Client: My target is flavodoxin from Dialister: MMKFLIVYSSRTGNTRQVAEALYAAAPDGSTISNVETAPTADGYDVIFVGYWMDRGTADEKSKAYLRTLTKKKVVLFETMGASPASEHAYTGFANAATCLSEGNTIMGVLAIQGAVDPALIAMMRKMPAGSAHNTGEMEKTTEEAAKHPDAADLEKAKAYMEAFTAKYEKYYGKK

My starting minibinder is: MSKVDKLIEEAKKEAREIAKELGLDPKSTPVIVELSEGRPKPPKSSKVYISKDPKKPIFVFESLNSIIVIVDLSEALKQ

Here is the predicted structure of the unmutated complex.
């Protein structure tokens, strides 16, 4: 039976919620862990690594973890304030992926929208008006993100894991 | 190594060759492998590069600073 390792780095709980939704649909024997206490990746078929977007890139704890992986099958998942369908999501996956050595294989990606930390928003609003961090677009993005991750977002994560697991079992499972 | 793993490694190798031909920096241009059942539908803004061997179910796309490699497993496993 296949088993997956789900490792997450979460600042405000958004990435943890997505990781928990993935875990709820993962095969028996799978493990979920915070990035800081993650077990060895050895013995797991696929490593799901979840991070939050810190100023256009994966957070530093997640990047450090990704750099430790060798010869693993990896799925990246990210939480972000911008819409998951945006070009910004792929920039995040590309940035995180540069931390993986060549011997690893990225087998999939998943983006889920999540709320921006209110304390960070307050700090950004003290910056000069018209800066990239203090615009009307930032406020609109923040309002949209505050609604997420909602139940539909978490169901997307469960559905993703179910589909991934079925495909993996079909092509790597024994008959 | 499984037949699927061999296909994935071939796909990654071809994707890196295409990235080199495009002048892309391999350190900043990740290869994302997607497993597909059926011929892939390319992303709207992608440039499509099909495997040089037309009998291989490997489709390579450049999109958004990434090389996306799609392996059509339904074709690969018919043999």
């Amino acid at each position: 039976m296949m088993k997956f390792l789900i490792v997450y780095s979460s600042r405000t709980g958004n990435t943890r919620q997505v990781a928990e939704a993935l875990y709820a649909a993962a095969p028996d024997g799978s493990t979920i862990s915070n990035v800081e206490t993650a077990p060895t990746a050895d013995g797991y078929d696929v490593i799901f690594v979840g991070y939050w977007m810190d100023r256009g890139t994966a957070d530093e704890k997640s990047k450090a973890y990704l750099r430790t992986l060798t010869k693993k099958k990896v799925v990246l998942f990210e939480t972000m304030g911008a819409s998951p369908a945006s070009e910004h999501a792929y920039t995040g996956f590309a940035n995180a992926a540069t931390c993986l050595s060549e011997g690893n294989t990225i087998m999939g990606v998943l983006a889920i929208q999540g709320a921006v930390d209110p304390a960070l928003i307050a700090m950004m609003r003290k910056m000069p008006a018209g800066s990239a961090h203090n615009t009307g677009e930032m406020e609109k993005t923040t309002e949209e993100a505050a609604k997420h991750p909602d139940a539909a977002d978490l169901e997307k994560a469960k559905a993703y894991m179910e589909a991934f697991t079925a495909k993996y079992e079909k092509y790597y499972g024994k008959k | 190594m499984s037949k699927v793993d061999k296909l994935i490694e071939e796909a990654k190798k071809e994707a890196r060759e295409i990235a080199k031909e495009l002048g892309l920096d391999p350190k900043s241009t990740p290869v994302i492998v997607e497993l597909s059942e059926g011929r892939p539908k390319p992303p709207k803004s992608s440039k499509v590069y099909i495997s040089k061997d037309p009998k291989k179910p490997i489709f390579v796309f450049e999109s958004l600073n990434s090389i996306i490699v799609i392996v059509d497993l339904s074709e690969a496993l018919k043999q």

Where do they meet?

Consultant: At a target strand around Ile106 and Met107, and at helices carrying Tyr90 and Tyr171. Every structure and outcome here is predicted, with no measurements involved.

Client: The first trial is p.Leu35Val + p.Glu37Trp, in a binder loop. Leu35 contacts target Met107 and Lys167; Glu37 salt-bridges Lys170 and hydrogen-bonds Tyr171. Worth it?

Consultant: Probably not; binding is predicted to fall. No reliable pose emerges, so the cause is unclear. The starting design remains the baseline.

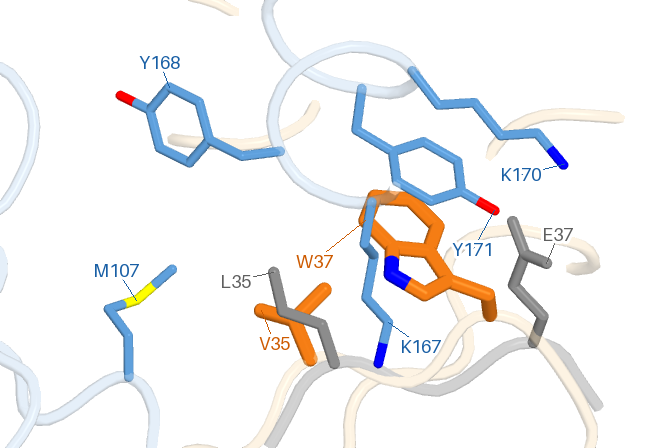
Mutations p.Leu35Val + p.Glu37Trp overlaid on the earlier pose, with old side chains gray, new ones orange, and target residues including Met107, Lys170 and Tyr171 blue. Only one of the repeated predictions is pictured each time, with dashes for its possible hydrogen bonds; the text goes by what most predictions agree on, which may be fewer bonds.

Client: Say we engineer p.Lys27Leu + p.Ser74Asp, at loop positions grazing target Thr98 and Tyr171, respectively. Gain, loss or no real change?

Consultant: No real change is predicted. Asp74 salt-bridges target Lys170 and hydrogen-bonds Tyr171, but binder Glu37 loses its own Tyr171 bond, suggesting an even trade. Neither mutation stays.

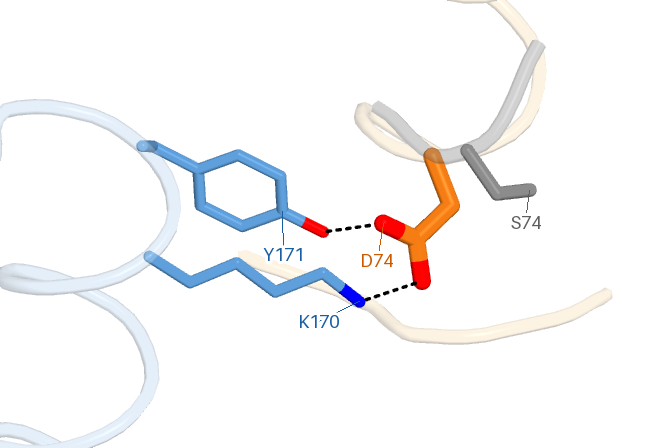
Mutation p.Ser74Asp with target Lys170 and Tyr171.

Client: Should p.Leu35Phe, replacing the leucine against target Met107, be considered a gain-of-binding variant?

Consultant: No, it is predicted to be neutral and is set aside. Phe35 still rests on Met107 but finds no new partners and loses the backbone bond to target Lys167, so its bulk apparently adds little here.

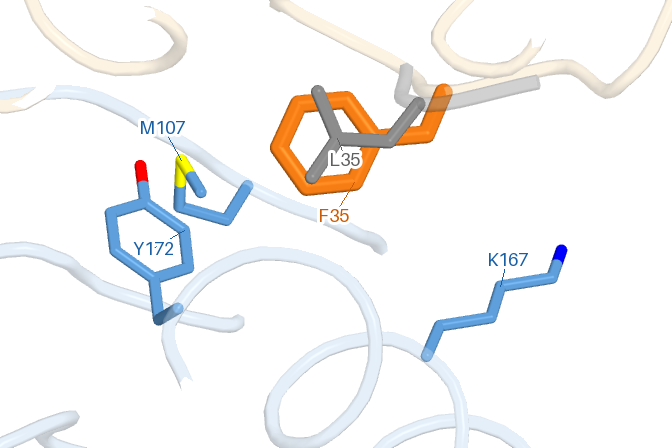
Mutation p.Leu35Phe with target Met107, Lys167 and Tyr172.

Client: Binder strand residue Ile32 lies against target Ile106, and Leu35 against Met107. How does p.Ile32Met + p.Leu35Gln stack up against the baseline?

Consultant: Behind it in predicted binding, with no dependable pose. Polar glutamine may suit that greasy patch poorly, though either mutation could be responsible.

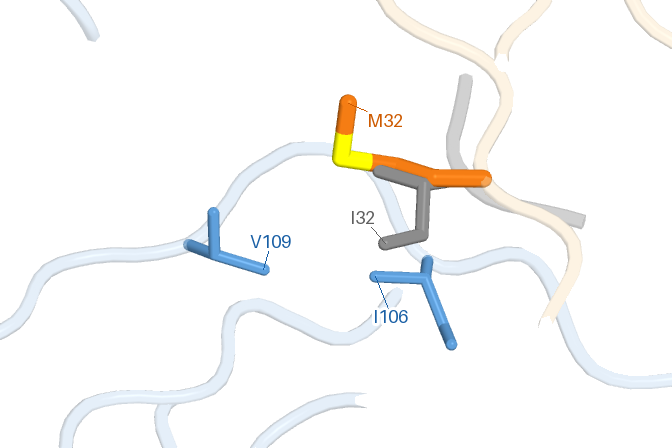
Mutation p.Ile32Met overlaid on the earlier pose, with target Ile106 and Val109.

Client: Glu9, in the binder's first helix, only brushes target Thr105. What is the net effect of p.Glu9Leu?

Consultant: No net effect on binding is expected. Leu9 finds no lasting partner, so it probably buries little surface. The baseline stands.

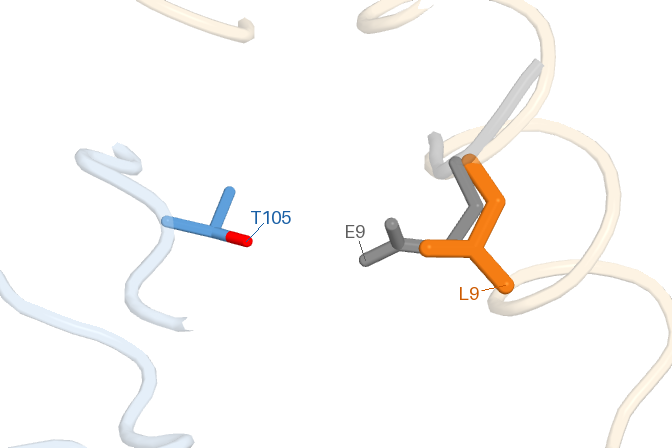
Mutation p.Glu9Leu with target Thr105.

Client: I'm thinking about p.Arg16Lys + p.Lys27Asp. Helical Arg16 salt-bridges target Glu102, while Lys27 skims Thr98. Worth it?

Consultant: Not for binding; no change is expected, and neither is kept. The pose shifts, but Lys16 preserves the bridge, suggesting either positive side chain serves. Asp27 has no stable contact.

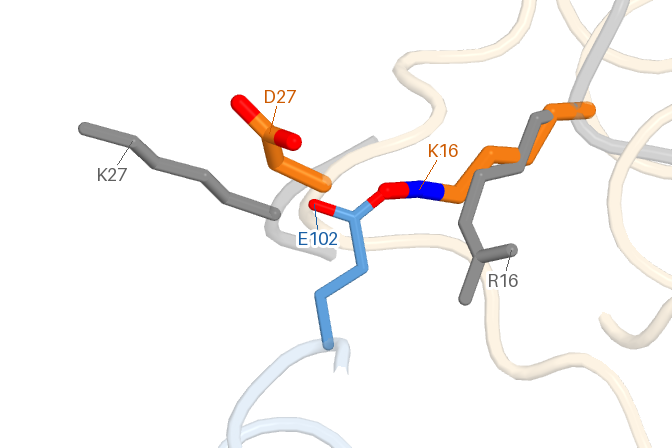
Mutations p.Arg16Lys + p.Lys27Asp with target Glu102.

Client: Say we introduce p.Lys41Tyr + p.Ile67Ala, at loop and strand positions lacking consistent target contact. Gain, loss or no real change?

Consultant: A predicted gain, making this the baseline. Tyr41 forms a backbone hydrogen bond with target Tyr90, and Ala67 grazes Ala94. Binder Pro43 and Ser63 now meet target Tyr90 and Glu87, although binder Leu35 and Glu37 lose their polar links. Closer seating against the Tyr90 helix may explain it, but neither mutation can take sole credit.

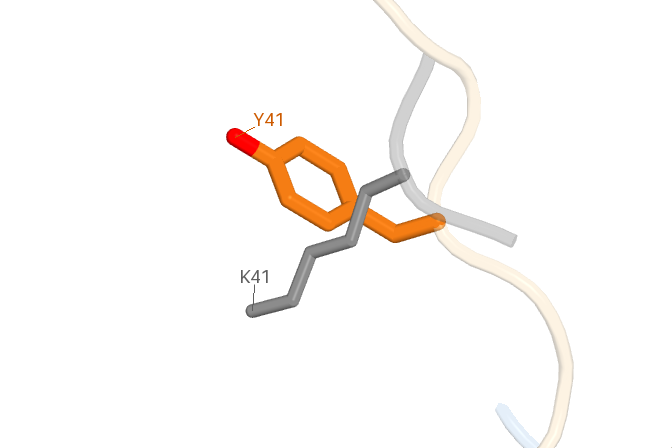
Mutation p.Lys41Tyr, with the old binder overlaid on the new pose.

Client: Binder loop residue Ser45 touches and hydrogen-bonds target Glu87. Does p.Ser45Gly count as gaining binding?

Consultant: No, modelled binding is neutral. Glycine gives up those contacts, which suggests they contribute little. Ser45 stays.

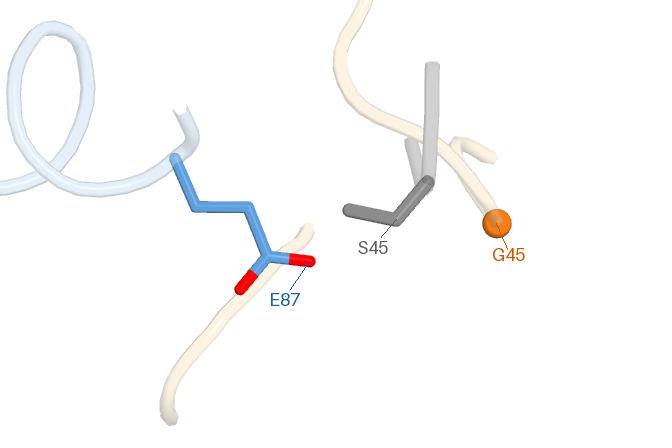
Mutation p.Ser45Gly with target Glu87.

Client: On the binder's first strand, Val31 lightly touches target Ile106, and Glu34 skims Met107 and Gly108. How does p.Val31Leu + p.Glu34Lys compare with the baseline?

Consultant: Behind it, by prediction. Leu31 remains marginal and Lys34 holds no contact. Charge reversal might hurt, but the contacts don't explain the loss.

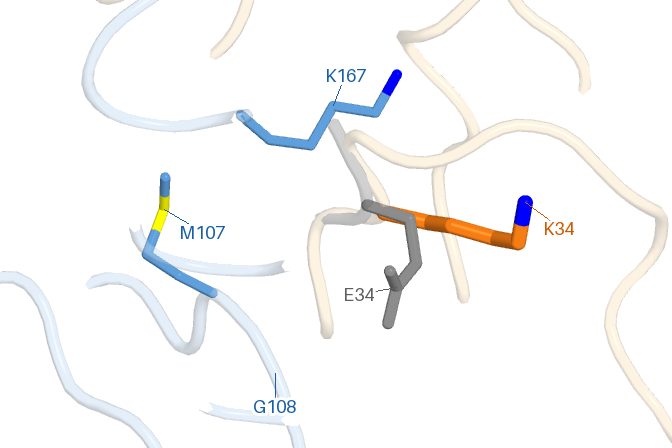
Mutation p.Glu34Lys with target Met107, Gly108 and Lys167.

Client: In the binder's first helix, Asp5 salt-bridges target Lys73 and hydrogen-bonds Tyr172. Binder Lys12 bonds to target Thr105 and the Glu102 and Asn104 backbones. What is the net effect of p.Asp5Glu + p.Lys12Leu?

Consultant: A large net loss in predicted binding, with no trustworthy pose. Leucine's side chain cannot donate hydrogen bonds, and glutamate may overreach aspartate's partners. Either could unseat the helix.

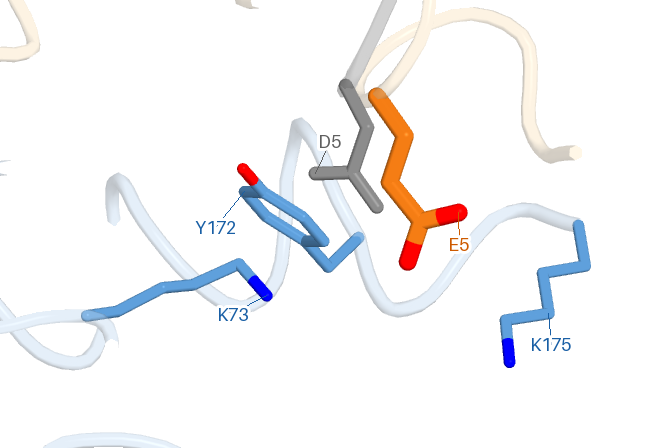
Mutation p.Asp5Glu with target Lys73, Tyr172 and Lys175.

Client: I'm thinking about p.Leu35Phe on this baseline, where Leu35 lies against target Met107 and Tyr171. Worth it?

Consultant: Probably, yes. A gain in binding is predicted, and it joins the baseline. Phe35 nestles among target Met107, Phe164, Lys167, Tyr168 and Tyr172, with backbone hydrogen bonds to Met107 and Lys167. Binder Ser36 and Ile70 also reach target Phe164 and Tyr90, respectively. Since this mutation was neutral earlier, p.Lys41Tyr + p.Ile67Ala probably positions the loop so the ring can enter this largely aromatic pocket.

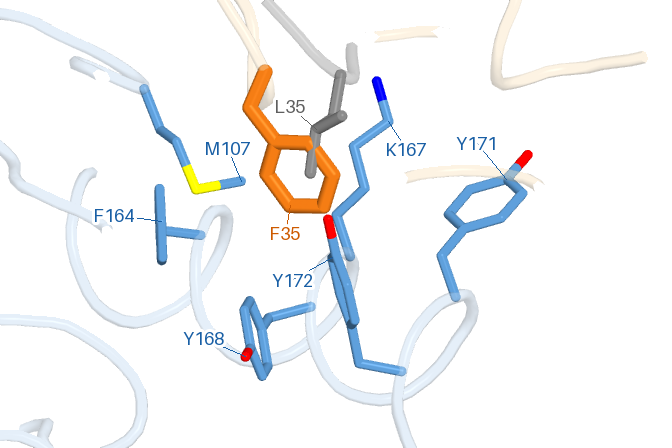
Mutation p.Leu35Phe with target Met107, Phe164, Lys167, Tyr168, Tyr171 and Tyr172.

Client: Say we add p.Glu37Gln + p.Arg39Ile in that loop. Glu37 just reaches target Tyr160, and Arg39 brushes Tyr90 and Val109. Gain, loss or no real change?

Consultant: A computed gain, and both enter the baseline. Gln37 hydrogen-bonds the target's Tyr160 backbone and lies against Tyr160 and Ala163, while Ile39 leans on Tyr90. Uncharged side chains may suit these fairly nonpolar surfaces better, though the trial doesn't separate their effects.

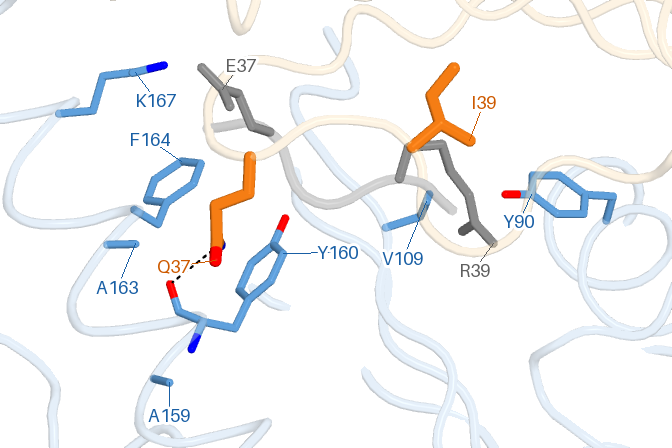
Mutations p.Glu37Gln + p.Arg39Ile with target residues including Tyr90, Val109, Tyr160 and Ala163.

Client: Binder Glu34 now grazes target Met107, Gly108 and Val109. Should p.Glu34Gln be considered a gain-of-binding variant?

Consultant: No, it is predicted to lose binding. Gln34 remains peripheral. Despite new contacts elsewhere, binder Ser36 loses target Phe164 and Lys167, and Gln37 stops resting against Tyr160. Together with the lysine trial, this suggests that negative charge here helps position the neighbouring loop.

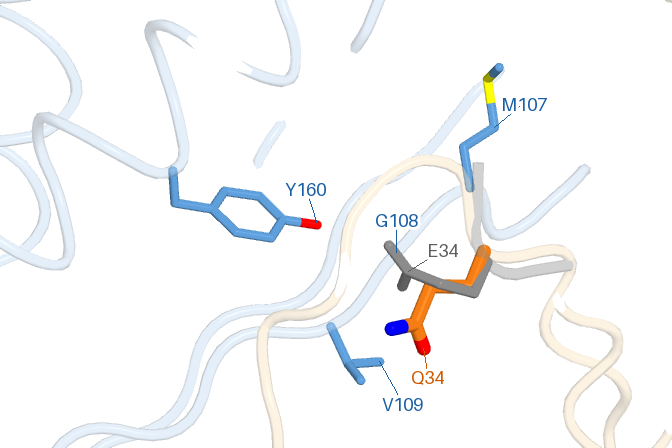
Mutation p.Glu34Gln with target Met107, Gly108, Val109 and Tyr160.

Client: Binder Gln37 engages target Tyr160 and Ala163, while Phe61, on the binder's third strand, sits against Tyr90. How does p.Gln37Lys + p.Phe61Asp stack up?

Consultant: Far behind the baseline in predicted binding. Lys37 hardly reaches Tyr160, and Asp61 loses Tyr90. Both replace packed side chains with charges, which is probably costly, though their shares are unknown.

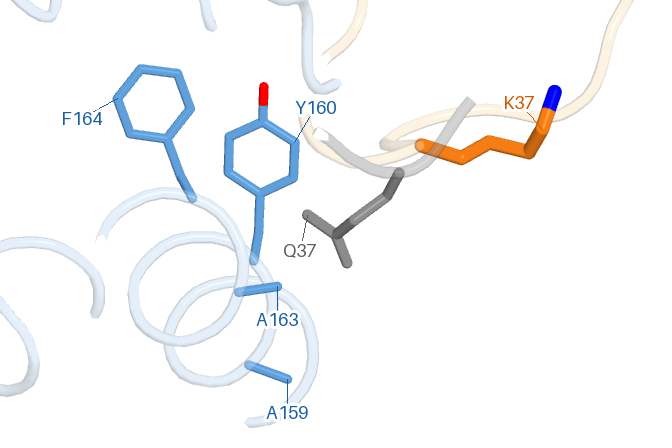
Mutation p.Gln37Lys with target Ala159, Tyr160, Ala163 and Phe164.

Client: In the binder's loops, Pro30 covers target Ala94 and Ala97, while Ser36 touches Phe164 and has a backbone bond with Lys167. What is the net effect of p.Pro30Gly + p.Ser36Asp?

Consultant: A predicted net loss. Asp36 salt-bridges target Lys167 but gives up serine's contacts, and Gly30 only skims Ala97 and Thr98. Lost packing and added flexibility may outweigh the bridge.

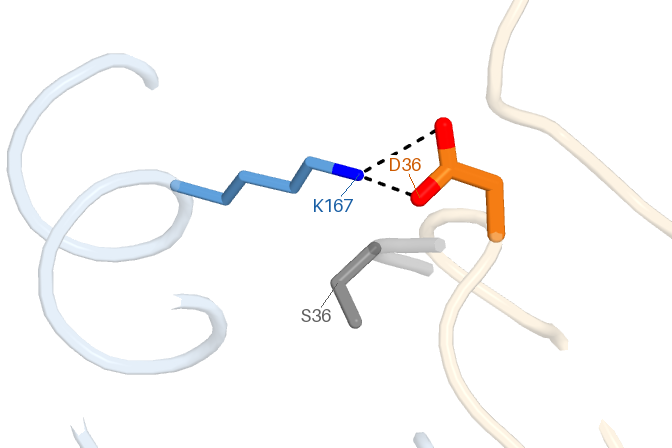
Mutation p.Ser36Asp with target Lys167, the old binder overlaid on the new pose.

Client: Which design comes out best overall?

Consultant: The one carrying p.Leu35Phe + p.Glu37Gln + p.Arg39Ile + p.Lys41Tyr + p.Ile67Ala. It has a confidently modelled interface and is predicted to bind far better than the start: MSKVDKLIEEAKKEAREIAKELGLDPKSTPVIVEFSQGIPYPPKSSKVYISKDPKKPIFVFESLNSAIVIVDLSEALKQ

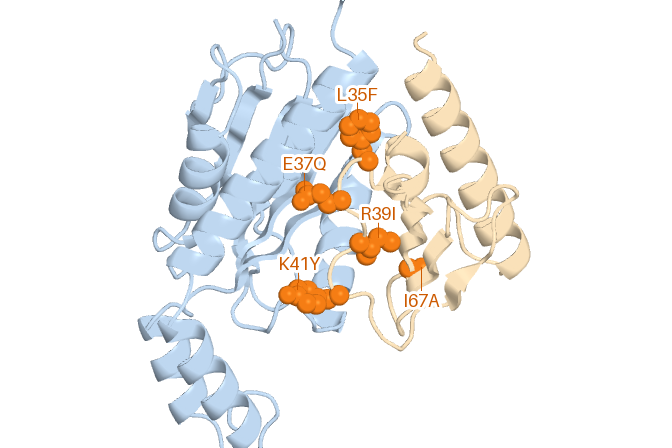
The final complex, with the target pale blue, the binder pale orange and side chains differing from the start as orange spheres.

Client: So what does this target want from a binder?

Consultant: The predictions favor backbone pairing of binder Val33 and Phe35 with target Ile106 and Met107, supported by nonpolar Ile32. An aromatic ring at binder position 35 fills the adjoining pocket, but it helps only in the design already carrying Tyr41 and Ala67.

They also favor nonpolar cover for target Tyr90 from binder Ile39, Pro43, Phe61 and Ile70, with Pro30 and Ile68 farther along that target helix. For polar contacts, they favor the binder's short acidic Asp5, hydrogen-bonding Lys12, a positive charge at 16 and neutral Gln37.

They argue against removing the binder's charge at Glu34, disturbing Asp5 and Lys12 together, or trading packed side chains for charges or glycine. A new salt bridge is no assurance of better predicted binding.